User: What surface does this minibinder cover on cytochrome c from Burkholderiales?

Target: MTRPDPSLRQTLAGLLLPLLAAGFCPAAQAAEDTQTQRGRELFTAKAAPPCATCHTLAAAGSSGEIGPVLDELKPDAARVRRVLQSGLGVMPSYAGKLDAADIEALAQFVSRSAGAVKP

Starting binder: DLERFIRDFPDFSKKFEKHTKKETKRLLKLSSKELSEKEKIFDLQISQNIFANRFAKRLYENGNTPLALPIYEAFW

In silico complex, binder last:
């Protein structure tokens, strides 16, 4: 009858190292699509003015106080599209500055990140 | 529907009006070389928005969501 030898513990340890490397999930990184990346980029920097200057949104790391706290207001995508197109009070219109795809990217990023019931 | 909201929430409305009067007095002291009349109106609107959004944030974080959301809606 053979007994397990000490080398078996080393073999199991070697198998565990590949499992740790596989623990970061490339599929999760690829799950953030181009639209979401574009919406985040516009929100934080590329829109003129950037949305982050006026709005608080935790997913964007912003703390602006000129506009509503978006995490609390939880606007749906239709509401975000409407105000981006028309502006509202001190919030400027982005019509003519952002194309329809960029407005949609912002609308989806904000509504989903803020936790709207229907993005 | 800012007017309807102001009528229905007298505590916020009293404090908002007091803030507005204070800011109007401050802005009226600035010369036209420092700020134009159009710029003073815009700066007043910015100051009002900050006040309202800070007020709504405190209500929300204190569990008064039914009172906070109408304030956000009035300035959205």
């Amino acid at each position: 009858m053979t007994r397990p030898d000490p080398s078996l513990r080393q073999t199991l340890a070697g198998l565990l190292l590949p499992l740790l490397a596989a623990g970061f999930c490339p599929a999760a990184q690829a799950a953030e699509d181009t639209q979401t990346q574009r919406g985040r980029e516009l929100f934080t920097a590329k829109a003129a003015p950037p949305c982050a200057t006026c709005h608080t949104l935790a997913a964007a790391g912003s703390s602006g106080e000129i506009g509503p706290v978006l995490d609390e207001l939880k606007p749906d995508a239709a509401r975000v599209r409407r105000v981006l197109q028309s502006g509202l009070g001190v919030m400027p219109s982005y019509a003519g500055k952002l194309d329809a795809a960029d407005i949609e990217a912002l609308a989806q990023f904000v509504s989903r990140s803020a936790g709207a019931v229907k993005p | 529907d800012l007017e309807r909201f102001i009528r229905d929430f007298p505590d916020f409305s009293k404090k908002f009006e007091k803030h507005t009067k204070k800011e109007t007095k401050r802005l009226l002291k600035l010369s036209s070389k420092e700020l134009s009349e159009k710029e003073k109106i815009f700066d007043l609107q910015i100051s009002q928005n900050i006040f309202a959004n800070r007020f709504a944030k405190r209500l929300y974080e204190n569990g008064n969501t039914p009172l906070a959301l109408p304030i956000y809606e009035a300035f959205w």

Expert: It covers a loop running from target Glu65 to Val69, nearby hydrophobic residues such as Leu73 and Val90, and the charged Glu72 and Arg79. The binder meets these with its second and third helices and terminal Trp76. All structures and binding outcomes here are computed predictions, not measurements.

User: What does Arg54Lys+Tyr60Phe+Phe75Tyr do to the binder?

Expert: It is predicted to impair binding greatly. Arg54 originally forms a salt bridge with target Glu65, and Tyr60 rests against target Glu72. The substitutions are conservative, yet the mutant cannot be placed reliably, so its contacts are unknown.

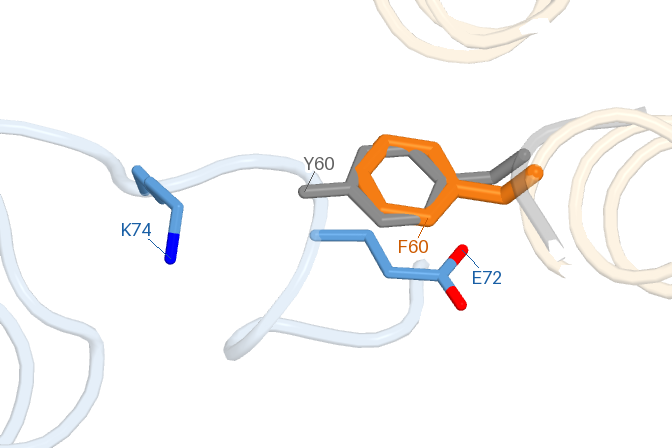
Tyr60Phe beside target Glu72 and Lys74, with the old side chain gray, the new orange and target residues blue. The close-ups each come from a single predicted structure, whose polar contacts are dashed; some don't hold up in repeat predictions, and the text doesn't count them.

User: And Gln45Met+Ile50Lys+Ala56Arg?

Expert: This mutant is predicted to be very harmful. No dependable pose emerges, but replacing Ile50 may put a charge against its hydrophobic partner, target Ile66.

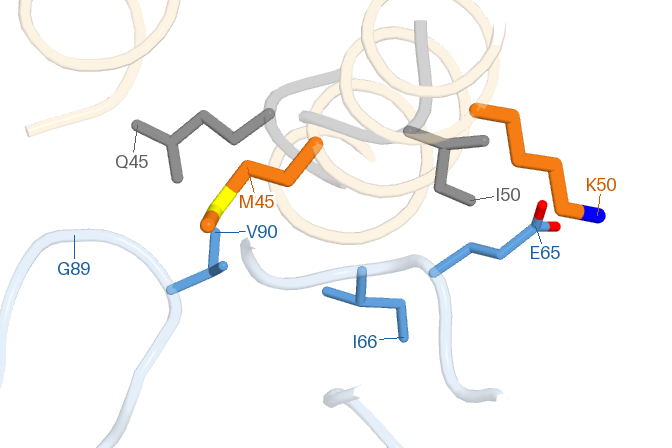
Ile50Lys+Gln45Met, overlaid on the earlier pose, near target Ile66 and Val90.

User: What about Gln45Ile+Arg54His+Leu69Lys?

Expert: It is predicted to impair binding severely. Its placement is uncertain, though histidine, shorter and mostly neutral, would probably lose Arg54's salt bridge to target Glu65.

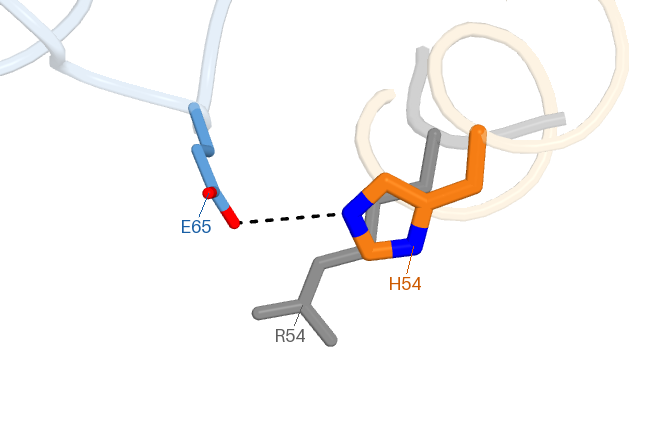
Arg54His beside target Glu65.

User: How does Gln45Ile+Glu73Gln+Phe75Val fare?

Expert: These substitutions are predicted to be very harmful. Binder Glu73 pairs with target Arg79, and glutamine lacks the charge, a possible cause that the unresolved pose cannot confirm.

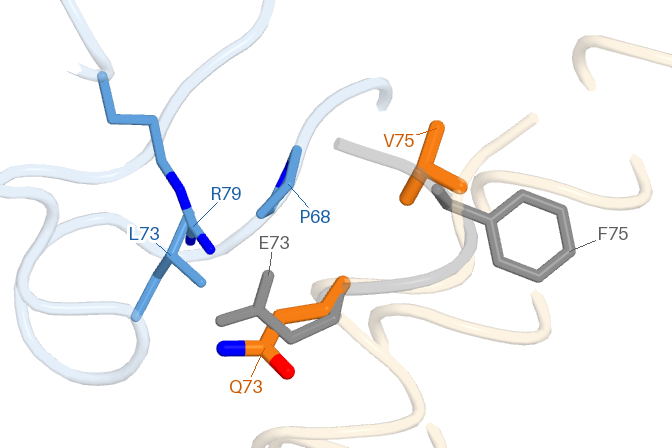
Glu73Gln+Phe75Val near target Pro68, Leu73 and Arg79.

User: And Ile46Val+Ile50Tyr+Asn53Phe?

Expert: The set is predicted to impair binding sharply, with no reliable pose. Both isoleucines touch target Ile66, while Asn53 hydrogen-bonds to the backbone of target Ile66 and Gly67. Phenylalanine cannot make those bonds, and two new rings may crowd the loop.

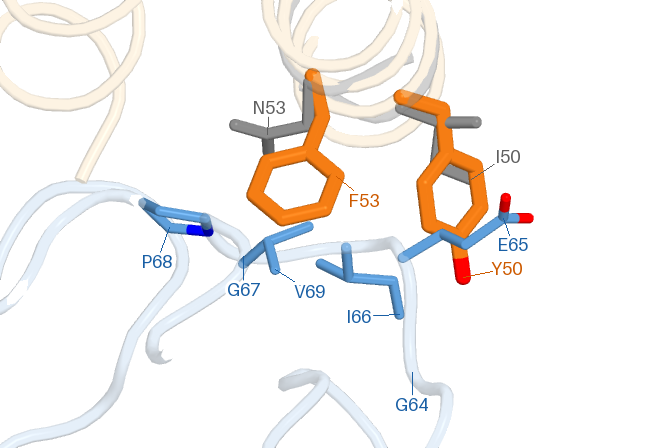
Ile50Tyr+Asn53Phe, overlaid on the earlier pose, near target Ile66 and Gly67.

User: What happens with Phe42Tyr+Asn53Asp+Tyr60Phe?

Expert: It is predicted to be highly harmful. New contacts are unclear, but aspartate cannot donate hydrogen bonds to the target backbone as asparagine can. Phe42's contact with target Val90 may also suffer.

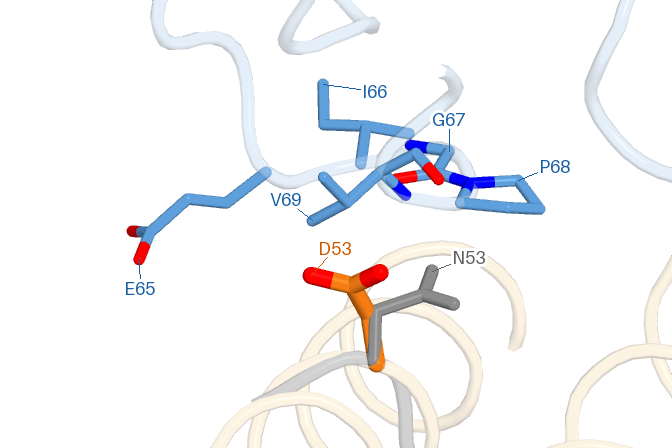
Asn53Asp, overlaid on the earlier pose, near target Ile66 and Gly67.

User: And Arg54Glu+Glu61Trp+Phe75Ala?

Expert: Together they are predicted to impair binding greatly, leaving no trustworthy pose. Removing binder Glu61 might ease repulsion from target Glu72, but reversing Arg54's charge sets an acid against target Glu65.

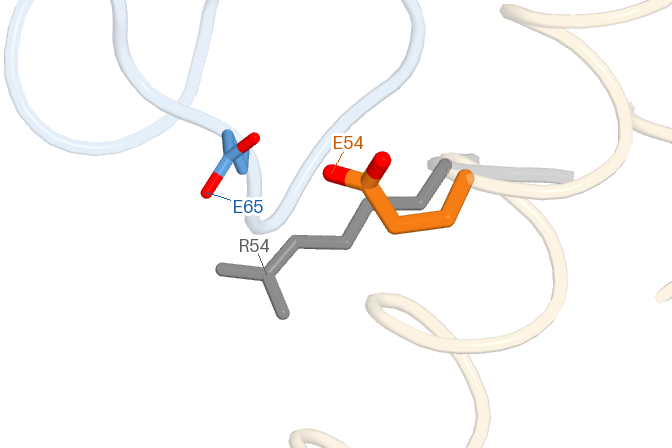
Arg54Glu, overlaid on the earlier pose, beside target Glu65.

User: What about Phe42Leu+Asn53Asp+Glu73Trp?

Expert: This is predicted to be very harmful. The mutant has no settled placement, plausibly because it loses both Asn53's hydrogen-bond donor and the salt bridge to target Arg79.

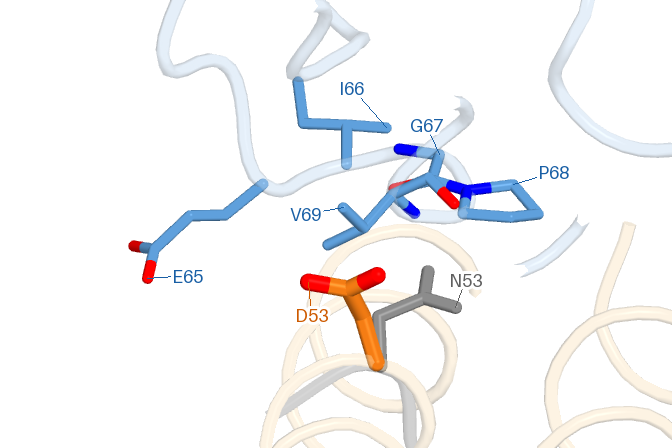
Asn53Asp, overlaid on the earlier pose, along target Glu65 to Val69.

User: And Asn49Leu+Tyr60Lys+Tyr72Leu?

Expert: It is predicted to impair binding severely. Binder Tyr72 lies against target Pro68 and Val69 and hydrogen-bonds to target Glu72. Leucine lacks its ring and hydroxyl, but without a credible pose the cause stays open.

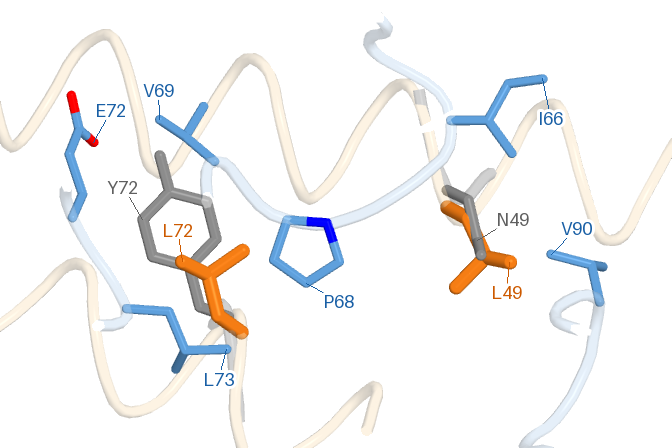
Tyr72Leu+Asn49Leu, overlaid on the earlier pose, near target Ile66, Pro68 and Glu72.

User: How does Glu37Asp+Tyr60Arg+Tyr72Glu fare?

Expert: It is predicted to improve binding greatly and replaces the start as the best design so far. Where Tyr60 simply leans on target Glu72, Arg60 adds a salt bridge and a backbone hydrogen bond. The binder's new Glu72 keeps only target Pro68 as a partner, and Asp37 has no steady contact.

Elsewhere, binder Asn49 gains contacts with target Ile66 and Val90, including a hydrogen bond to Ile66's backbone. Binder Phe42 leaves target Val90, Asn53 loses its bond to target Gly67, and Arg54 keeps only its salt bridge. Charge pairing may help, but no substitution can be credited alone.

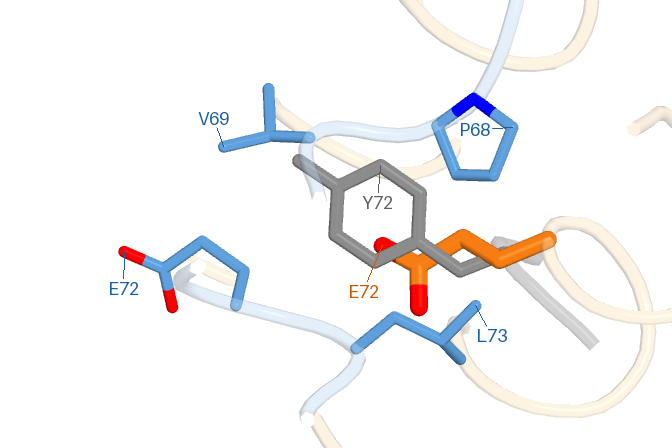
Tyr72Glu near target Pro68, Val69 and Glu72.

User: From that design, what does Arg54Leu+Glu73Lys+Phe75Val do?

Expert: It is predicted to be very harmful. The pose is uncertain, but target Glu65 and Arg79 both lose their salt-bridge partners, and lysine could repel Arg79.

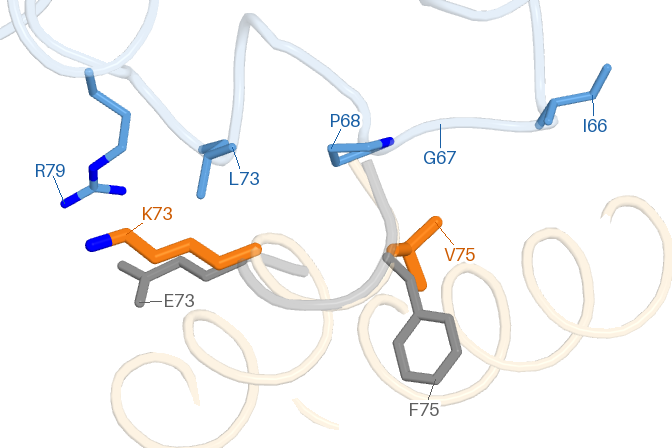
Glu73Lys+Phe75Val, overlaid on the earlier pose, near target Pro68 and Arg79.

User: And Gln45Asn+Asn49Ile+Glu73Ala?

Expert: This mutant is predicted to impair binding sharply and cannot be placed reliably. Isoleucine cannot replace Asn49's hydrogen bond to target Ile66, nor can alanine pair with target Arg79. Either loss could matter.

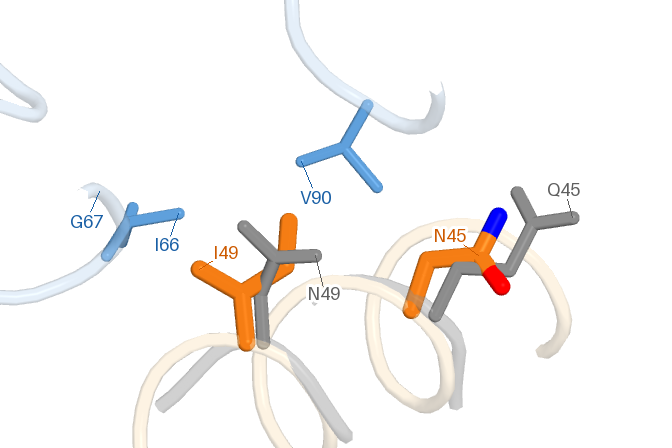
Asn49Ile+Gln45Asn, overlaid on the earlier pose, near target Ile66 and Val90.

User: What about Arg60Tyr+Glu72Tyr+Ala74Phe?

Expert: It is predicted to be highly harmful. The tyrosines recover their starting contacts, as do binder Phe42, Asn53 and Arg54, while Arg60's salt bridge and Asn49's gains disappear. Ala74 grazes target Leu88, whereas Phe74 finds no steady partner. The lost polar contacts may contribute.

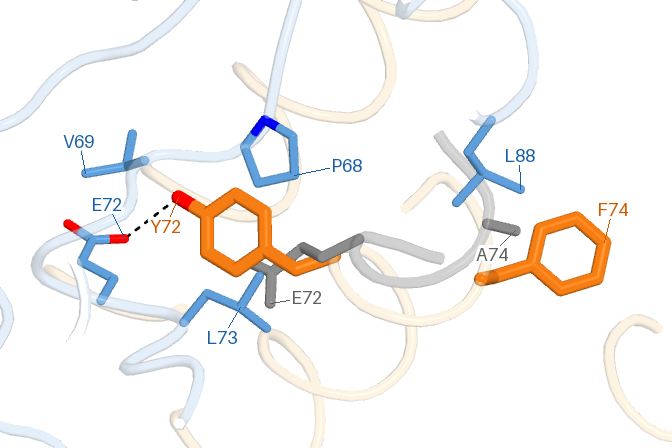
Glu72Tyr+Ala74Phe near target Pro68, Glu72 and Leu88.

User: And Asn49Val+Glu73Trp+Phe75Asn?

Expert: These are predicted to impair binding greatly. No clear pose remains, perhaps because valine forfeits the hydrogen bond to target Ile66 and tryptophan the salt bridge to target Arg79.

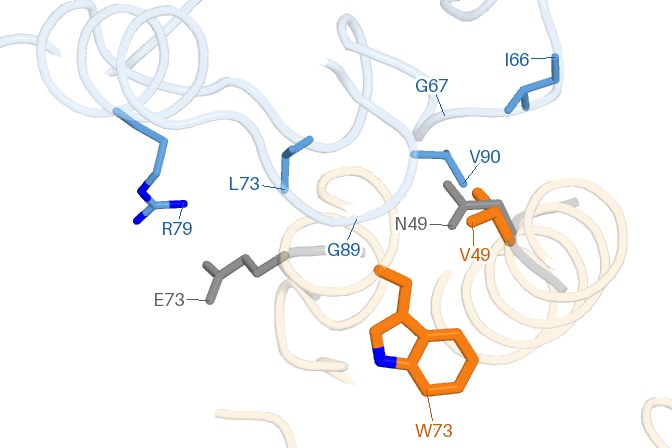
Asn49Val+Glu73Trp, overlaid on the earlier pose, near target Ile66 and Arg79.

User: What happens with Ile46Lys+Glu73Tyr+Phe75His?

Expert: The combination is predicted to be very harmful. Its contacts are unresolved, but lysine seems ill suited to Ile46's hydrophobic spot on target Ile66 and Val90, and target Arg79 again loses its acid.

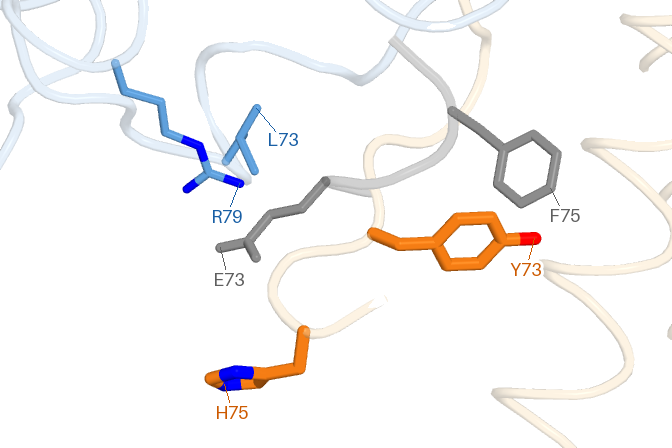
Glu73Tyr+Phe75His near target Leu73 and Arg79.

User: And Asn49Tyr+Asn53Met+Ala74Phe?

Expert: It is predicted to impair binding severely, with no dependable pose. Both asparagines hydrogen-bond to target Ile66's backbone, an arrangement that larger side chains probably cannot reproduce.

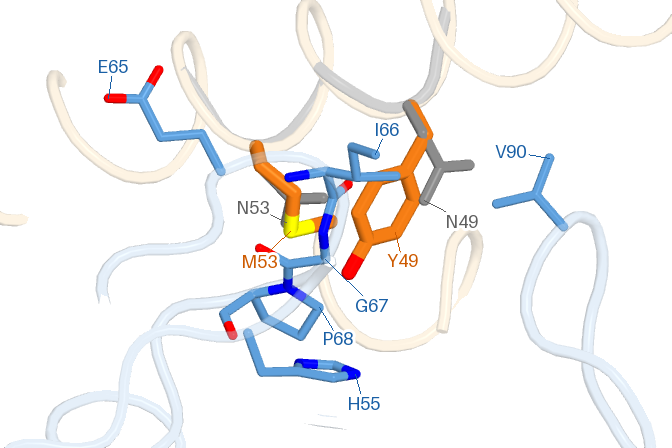
Asn49Tyr+Asn53Met, overlaid on the earlier pose, near target Ile66, Gly67 and Pro68.

User: What about Pro10Lys+Arg60Tyr+Glu72Tyr?

Expert: It is predicted to improve binding and becomes the best design so far. Tyr60 gives up arginine's polar bonds but still touches target Glu72. Tyr72 hydrogen-bonds to that residue and covers target Pro68, Val69 and Leu73. Binder Lys57 and Leu69 gain contacts with target Val69 and Leu73 respectively, although binder Glu61 nears the like-charged target Glu72.

Unlike the mutant pairing these tyrosines with Ala74Phe, this one keeps Asn49's contacts. Lys10 has no steady target contact. Replacing proline might stabilize the first helix, but the difference could also reflect keeping Ala74.

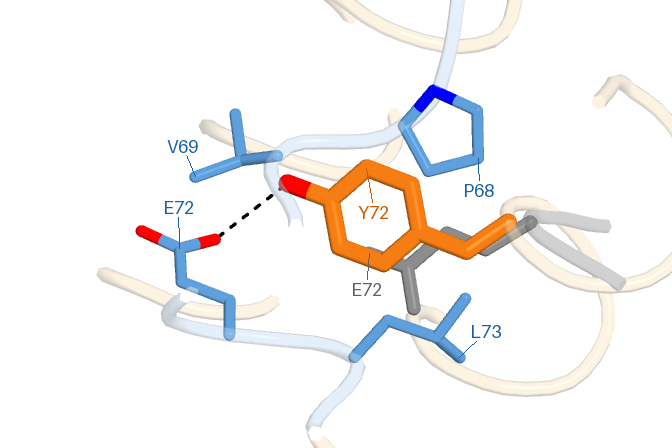
Glu72Tyr near target Pro68, Val69, Glu72 and Leu73.

User: Which design comes out best, and what does this target want?

Expert: The best overall is that last mutant: DLERFIRDFKDFSKKFEKHTKKETKRLLKLSSKELSDKEKIFDLQISQNIFANRFAKRLYENGNTPLALPIYEAFW

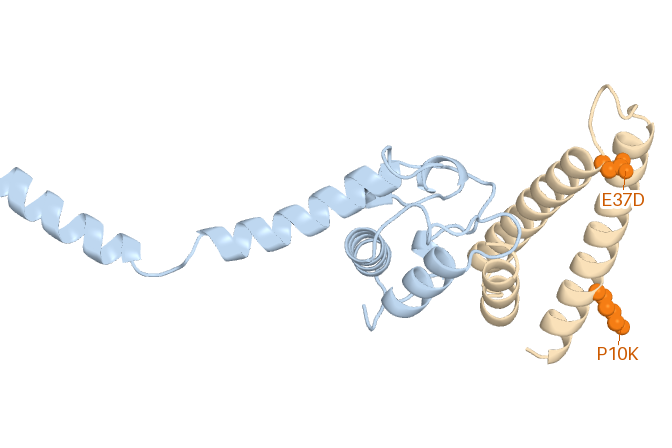
The final complex, with the target pale blue, the binder pale orange and Pro10Lys+Glu37Asp as orange spheres.

Relative to the start, it carries only Pro10Lys+Glu37Asp, which together are predicted to improve binding greatly. Neither residue steadily touches the target, so direct contacts do not explain the gain.

The predictions favor hydrophobic Ile46 and Ile50 over target Ile66, small amides at binder positions 49 and 53 for that loop's backbone, and Arg54 and Glu73 opposite target Glu65 and Arg79. Trp76, never varied, spreads its large ring across target residues including Pro68, Leu73, Val83 and Leu88. Binder positions 60 and 72 accept two tyrosines or arginine with glutamate, depending on the other substitutions.

Since substitutions always come in groups, the cautions are inferences. The predictions favor keeping charge off the hydrophobic patch, preserving both salt bridges, and avoiding acidic, hydrophobic or bulky replacements for the two asparagines.